# Shaping a nanobody against an N-acetyltransferase domain

A histidine sharing a loop with two phenylalanines and two lysines marks this site on an N-acetyltransferase domain-containing protein from a marine metagenome. The binder is a nanobody. All structures here are modelled, so every effect on binding is a prediction rather than a measurement.

Target sequence: MNMELKPVTVDDAEFLFDLLKQREGTVNISHKSLPDWKEHIQYVKKHDYQSWDIIWVENTRIGNIYLTKNNEIGIFIDKKFQFHGYGSKALEEFMKKNGKKRYLANINPTNYKSIQFFGKHGFTHIQNTYHKKID

Starting nanobody: QVQLVESGGGLVQAGDSLRLSCAASGRTSSILLMGWFRQAPGKERERVASIWVASGRTDYADSVKGRFTISRDNAKRTLYLQMNTLKPEDTAVYYCAAVLRRSGYYWGQGTQVTVSS

The two are predicted to dock like this:
Amino acid sequence: MNMELKPVTVDDAEFLFDLLKQREGTVNISHKSLPDWKEHIQYVKKHDYQSWDIIWVENTRIGNIYLTKNNEIGIFIDKKFQFHGYGSKALEEFMKKNGKKRYLANINPTNYKSIQFFGKHGFTHIQNTYHKKID
Amino acid sequence: QVQLVESGGGLVQAGDSLRLSCAASGRTSSILLMGWFRQAPGKERERVASIWVASGRTDYADSVKGRFTISRDNAKRTLYLQMNTLKPEDTAVYYCAAVLRRSGYYWGQGTQVTVSS
């Protein structure tokens, strides 16, 4: 498999926006909807991730993967490519590339696919996070 | 759009060979990636092999490497899966799939392959 992880640039903004649309359609837990285009562009330009890569296969954007300052990984594969094992390959290559001693993933407890995915790659549950909104 | 029709499945003995075909029709010029998937009873659907149409590059699941070969006949718009040295664990419904450049992901109806010992 000839996979490349390339740093995000503003040229990737439209692709990343399409991925956000796919996620919103499957998760309806937050009041936050899609950002408008201006907000999205600003976020792409001014993000504070340690690393944010587009996953490429055969000169085609497949998905994205990022690492926060706290070594937290997020990954999303375009739904039309999800059944091809690209997520697993990308995760392995991304962790190797970044060389951290430990990686975290923040997973919504109802996102059973993500729990299963990271568990398969050796991630173990370490804590629960609870929130309280103050009106 | 694109229609995919699989054929070539059947009942065979362990060690036999079988060749699956997938006829593609419709707007086939926009196909970017094709593949074979399989689903055994009680298991999740898994990728068996895939081929990028433009480059011809292939990828295989570890469980079938060296035994299965994916190929495509551009003139006939047909995807093939040559399955050699079949094992009982290869028993499954086999599906053809296509990813289009601009639109979604299409599946065939499936063809049953049963390998008895």

Numbering runs sequentially along each chain, with no antibody scheme. At the start, the nanobody's CDR1, CDR3 and framework meet target K80, F81, F83 and H84, while CDR2 meets target V57, E58 and T60. Each candidate changes the nanobody and is compared with the best design so far, called the reference.

## L33F/R57Y

L33 in CDR1 rests against target F81 and H84, and R57 in CDR2 forms a salt bridge with target E58. Would one anticipate weaker binding from L33F/R57Y?

Yes, far weaker binding is predicted. No reliable pose emerges, so the new contacts are unknown. A ring at 33 may crowd the target loop, but either change could be responsible.

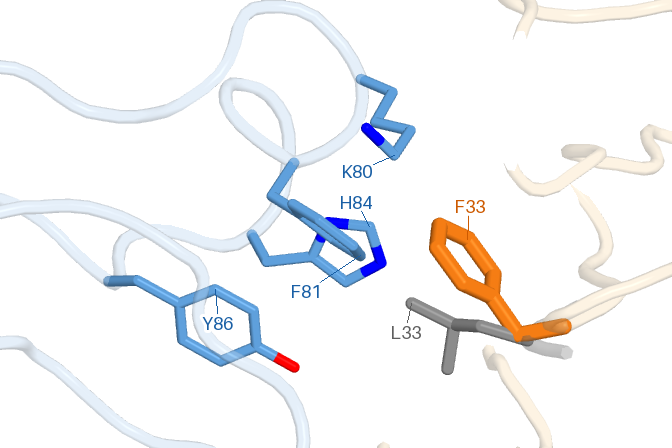
L33F is shown with the old side chain gray, the new one orange, and target K80, F81, H84 and Y86 blue. Here and below, any dashes link polar atoms that lie close in one sampled model; the discussion ignores those that don't recur across predictions.

## V99I/L100Q/Y105D

In CDR3, V99 contacts target K80 and F81, L100 grazes K80, and Y105 lies against K80 while hydrogen-bonding to target H84. Does V99I/L100Q/Y105D loosen the nanobody's hold?

Yes, the predicted hold is greatly reduced, and the complex cannot be placed with confidence. Aspartate might seem a good partner for lysine, but it may be too short to replace tyrosine's packing.

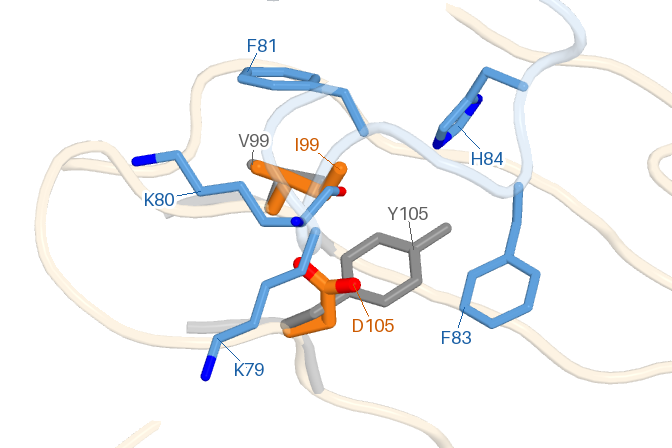
V99I and Y105D are laid onto the earlier pose beside target K80, F81, F83 and H84.

## R57G

R57 both leans on target E58 and pairs with its charge. What is the binding consequence of R57G?

Predicted binding is about unaltered, and the reference stays. G57 hardly reaches target E58, and binder R101 loses its backbone hydrogen bond to target K80. The salt bridge appears dispensable, perhaps because water competes well for both charges.

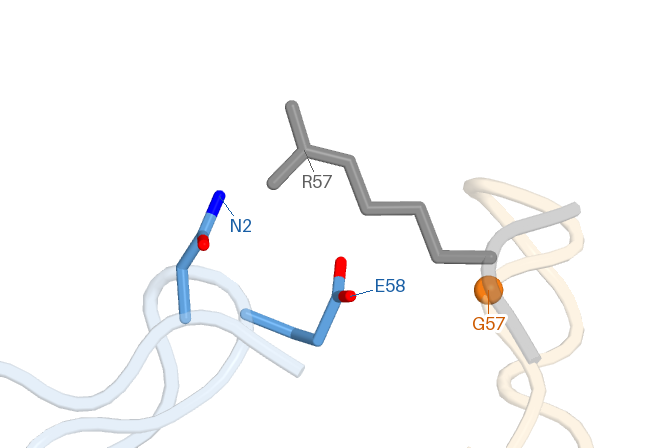
R57G is shown with target N2 and E58.

## S103D/Y105W

S103 in CDR3 only brushes target K80, while Y105 engages target K80 and H84. What is the likely effect of S103D/Y105W?

A loss in binding is likely. With no dependable pose, contacts cannot explain it, though the larger tryptophan may fit poorly beside the loop.

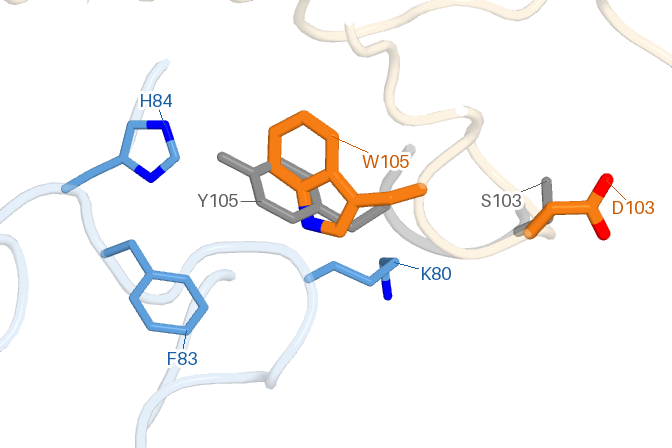
Y105W and S103D are shown with target K80, F83 and H84.

## R57N/V99T

R57 pairs with target E58, and V99 sits against target K80 and F81. Does R57N/V99T lose or gain affinity?

It makes a large predicted gain and becomes the reference. N57 keeps contact with target E58 and hydrogen-bonds to it. T99 retains valine's packing and adds a hydrogen bond to the target K80 backbone. Binder W107 now meets target F83, while binder R101 gives up its bond to K80. Threonine offers a hydroxyl on a valine-like shape, a plausible advantage, although the two changes share the credit.

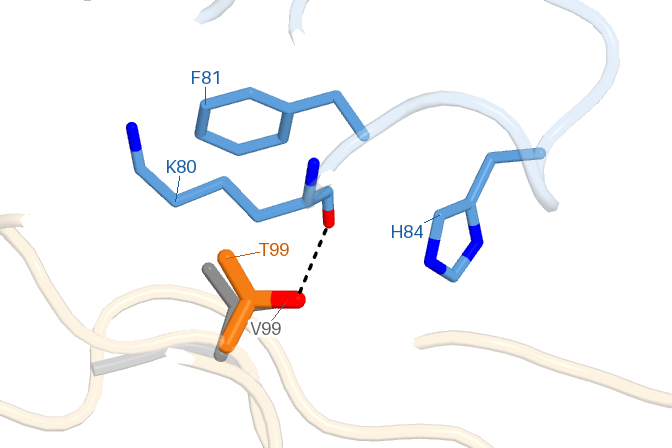
V99T is shown with target K80, F81 and H84.

## S50Y/N57Q/Y105E

S50 in CDR2 skims target H84, N57 bonds to target E58, and Y105 now lies along target K79, K80 and F83. Should S50Y/N57Q/Y105E be expected to bind less well?

Yes, much weaker binding is expected, and no convincing pose is found. Tyrosine may need more room than position 50 offers, though its effect is not isolated.

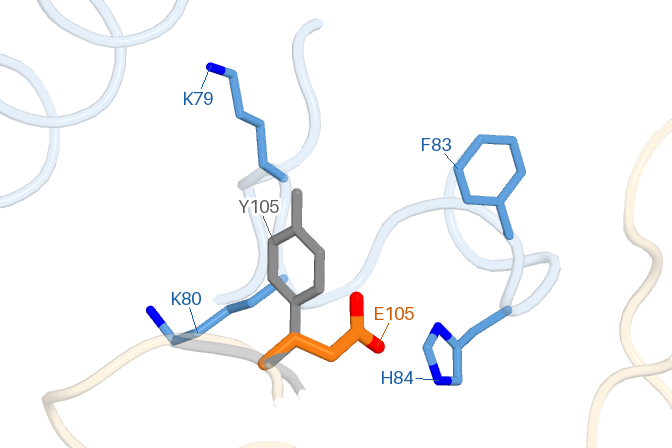
Y105E is shown with target K79, K80, F83 and H84.

## L100Y

L100 makes only glancing contact with target K80. Does L100Y reduce the hold on the target?

Yes, the modelled hold is reduced. Y100 remains just as peripheral, but binder W107 loses its contact with target F83. The cost may therefore be indirect, through a shift in how the nanobody sits.

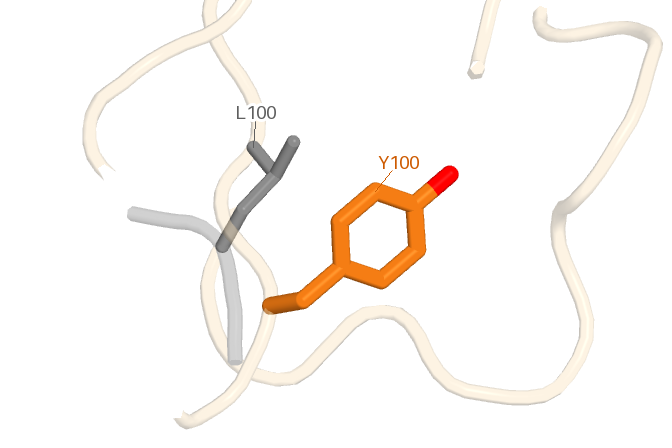
L100Y is shown with no target residue close enough to draw.

## L33I/T99I

L33 touches target F81 and H84, while T99 touches target K80 and F81 and bonds to the K80 backbone. What does L33I/T99I mean for binding?

Computed binding is reduced. I33 keeps only target F81, and I99 keeps only target K80, without the hydrogen bond. Binder F37, W52 and N57 also lose packing, and new bonds from binder R47 and Y105 to the target backbone do not compensate. Leucine's shape and threonine's hydroxyl may both matter.

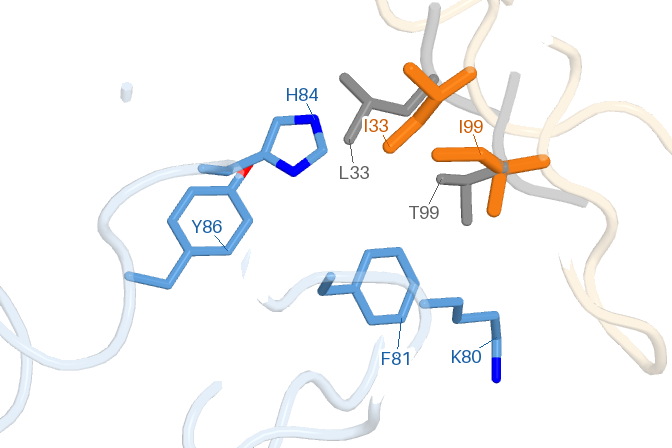
T99I and L33I are shown with target K80, F81, H84 and Y86.

## S103W/G104F

In this reference, S103 has no lasting target contact and G104 just reaches target K80. What is S103W/G104F likely to do?

A large loss in binding is likely, and the pose is uncertain. Replacing a serine and a flexible glycine with bulky rings could distort CDR3.

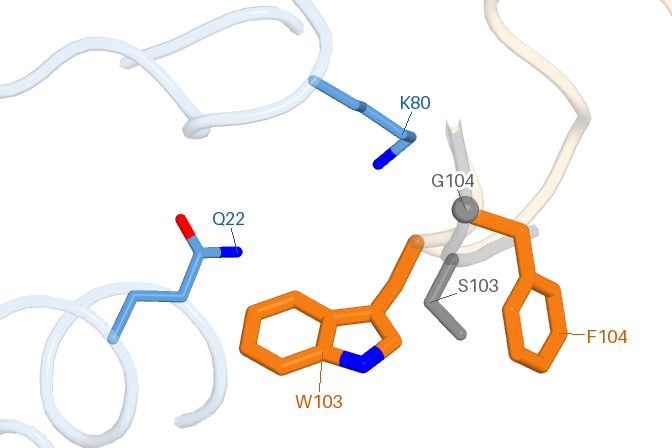
S103W and G104F are shown with target Q22 and K80.

## N57Y/R101Q/Y105W

N57 bonds to target E58, R101 in CDR3 grazes target K80, and Y105 covers target K79, K80 and F83. Does affinity rise or fall with N57Y/R101Q/Y105W?

Predicted affinity falls sharply, with no trustworthy pose to inspect. Y57 and W105 each appear in an earlier losing candidate, which casts suspicion on both, but neither is tested alone.

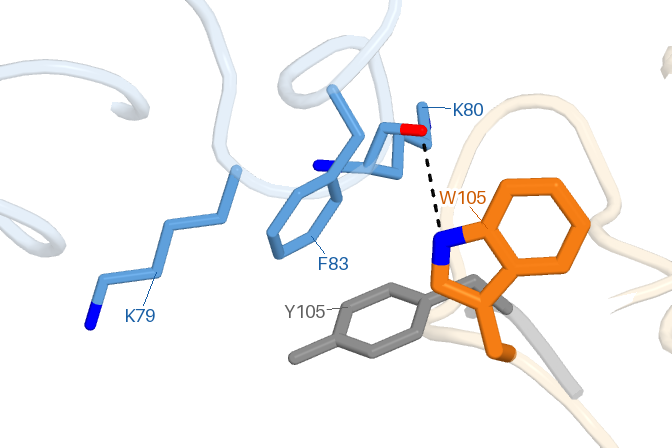
Y105W is shown with target K79, K80 and F83.

## Y105Q

Y105 spreads its ring across target K79, K80 and F83. Would one anticipate poorer binding from Y105Q?

No, better binding is predicted, and this candidate becomes the reference. Q105 packs against target K80 alone, so added contact does not explain the gain. A flexible, neutral side chain may simply be easier to accommodate here.

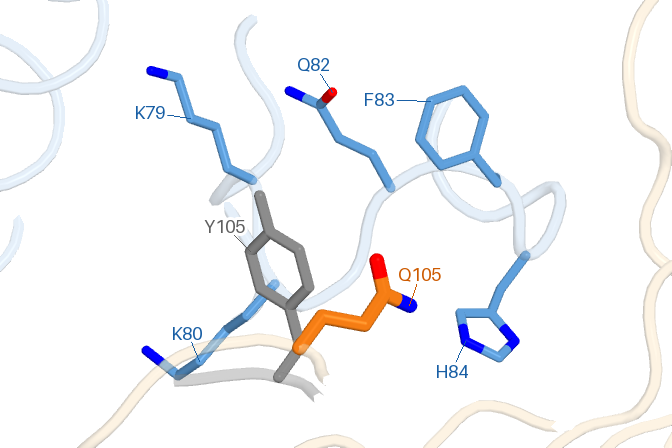
Y105Q is shown with target K79, K80, Q82, F83 and H84.

## T58A

Binder T58 lies in CDR2 without any steady contact with the target. Does T58A weaken the hold?

No, the predicted hold is essentially unaffected, and the reference keeps threonine. A58 likewise finds no partner, and although binder N57 loses its packing against target E58, this seems to cost little.

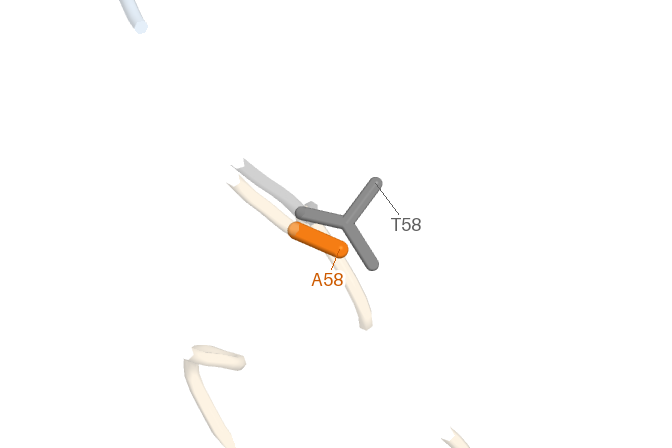
T58A is shown with no target residue near enough to draw.

## L33V/G104N

L33 spans target F81 and H84, and G104 lightly touches target K80. How does binding respond to L33V/G104N?

Modelled binding is reduced. N104 stays marginal, V33 reaches only target F81, and binder R47 loses a hydrogen bond to the target H84 backbone. As with isoleucine, a side chain that branches close to the backbone seems unable to span both rings.

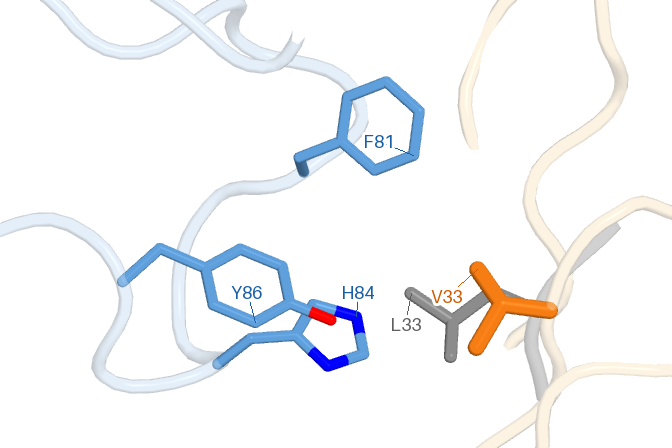
L33V is shown with target F81, H84 and Y86.

## L33Y/S50K/W52H

L33 meets target F81 and H84, and S50 skims H84. W52 in CDR2 nestles among target V57, E58, T60, I62 and F81 and hydrogen-bonds to target Y86. What is the likely result of L33Y/S50K/W52H?

A severe loss in binding is likely, and no settled pose appears. Histidine probably cannot cover tryptophan's broad patch, and the larger residues at 33 and 50 may crowd target H84.

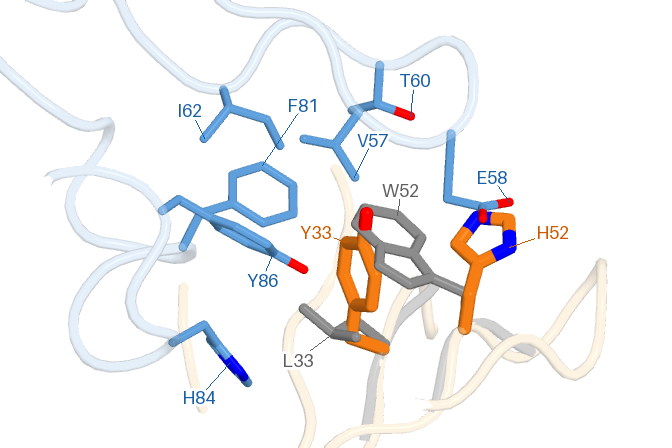
W52H and L33Y are laid onto the earlier pose beside target V57, E58, T60, F81 and H84.

## S50A/L100Y/S103A

S50 has only slight contact with target H84, as L100 and S103 do with target K80. Does S50A/L100Y/S103A lose or gain affinity?

It gains predicted affinity and becomes the reference. The new side chains remain at the same fringes. Elsewhere, framework R45 settles against target F83 and framework R47 forms a backbone-to-backbone hydrogen bond with it, while binder W52 lets go of target F81 and Y86. Since L100Y alone is unfavorable in an earlier reference, one or both alanines may help reseat the nanobody, or Y100 may behave differently alongside Q105.

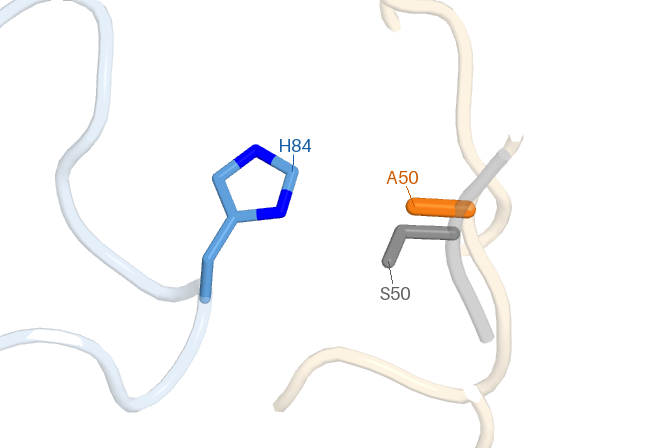
S50A is shown with target H84.

## The resulting nanobody

The best design carries S50A/R57N/V99T/L100Y/S103A/Y105Q. Its interface is modelled with confidence, and it is predicted to bind far better than the start.

Final sequence: QVQLVESGGGLVQAGDSLRLSCAASGRTSSILLMGWFRQAPGKERERVAAIWVASGNTDYADSVKGRFTISRDNAKRTLYLQMNTLKPEDTAVYYCAATYRRAGQYWGQGTQVTVSS

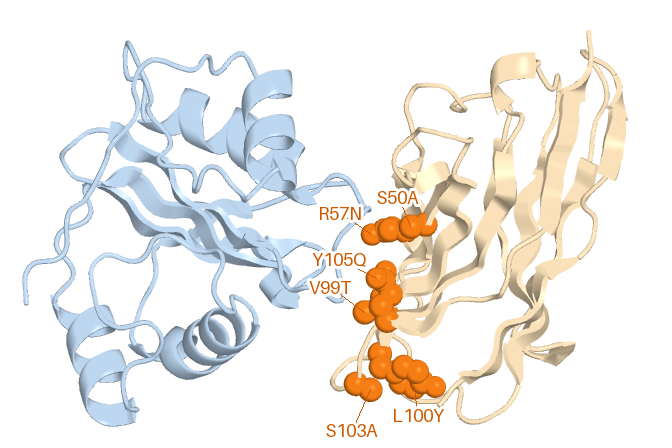
The whole complex is shown with the target pale blue, the binder pale orange, and side chains that differ from the start as orange spheres.

## What this target wants

The predictions favor nonpolar packing around the target loop's rings: binder L32 and L33 on F81, L33 and F37 on H84, and F37, R45 and W107 on F83. Hydrogen bonds to that loop's backbone complete the grip, from binder T99 to K80 and from binder R47 to F83 and H84.

On the neighboring patch, the favored design keeps a broad aromatic, W52, against target M1, V57, E58 and T60. Small polar residues, S55 and N57, bond to target E58 with no need for a salt bridge. Binder D59 and E44 add hydrogen bonds to target M1 and Q116, respectively.

Among the binder positions varied, the predictions prefer leucine at 33, threonine at 99, glutamine at 105, and small residues at 50, 103 and 104. They discourage isoleucine or valine at 33, aromatic rings at 33 or 57, isoleucine at 99, and tryptophan or an acid at 105. These warnings all come from combined changes, so each is tentative for any single residue.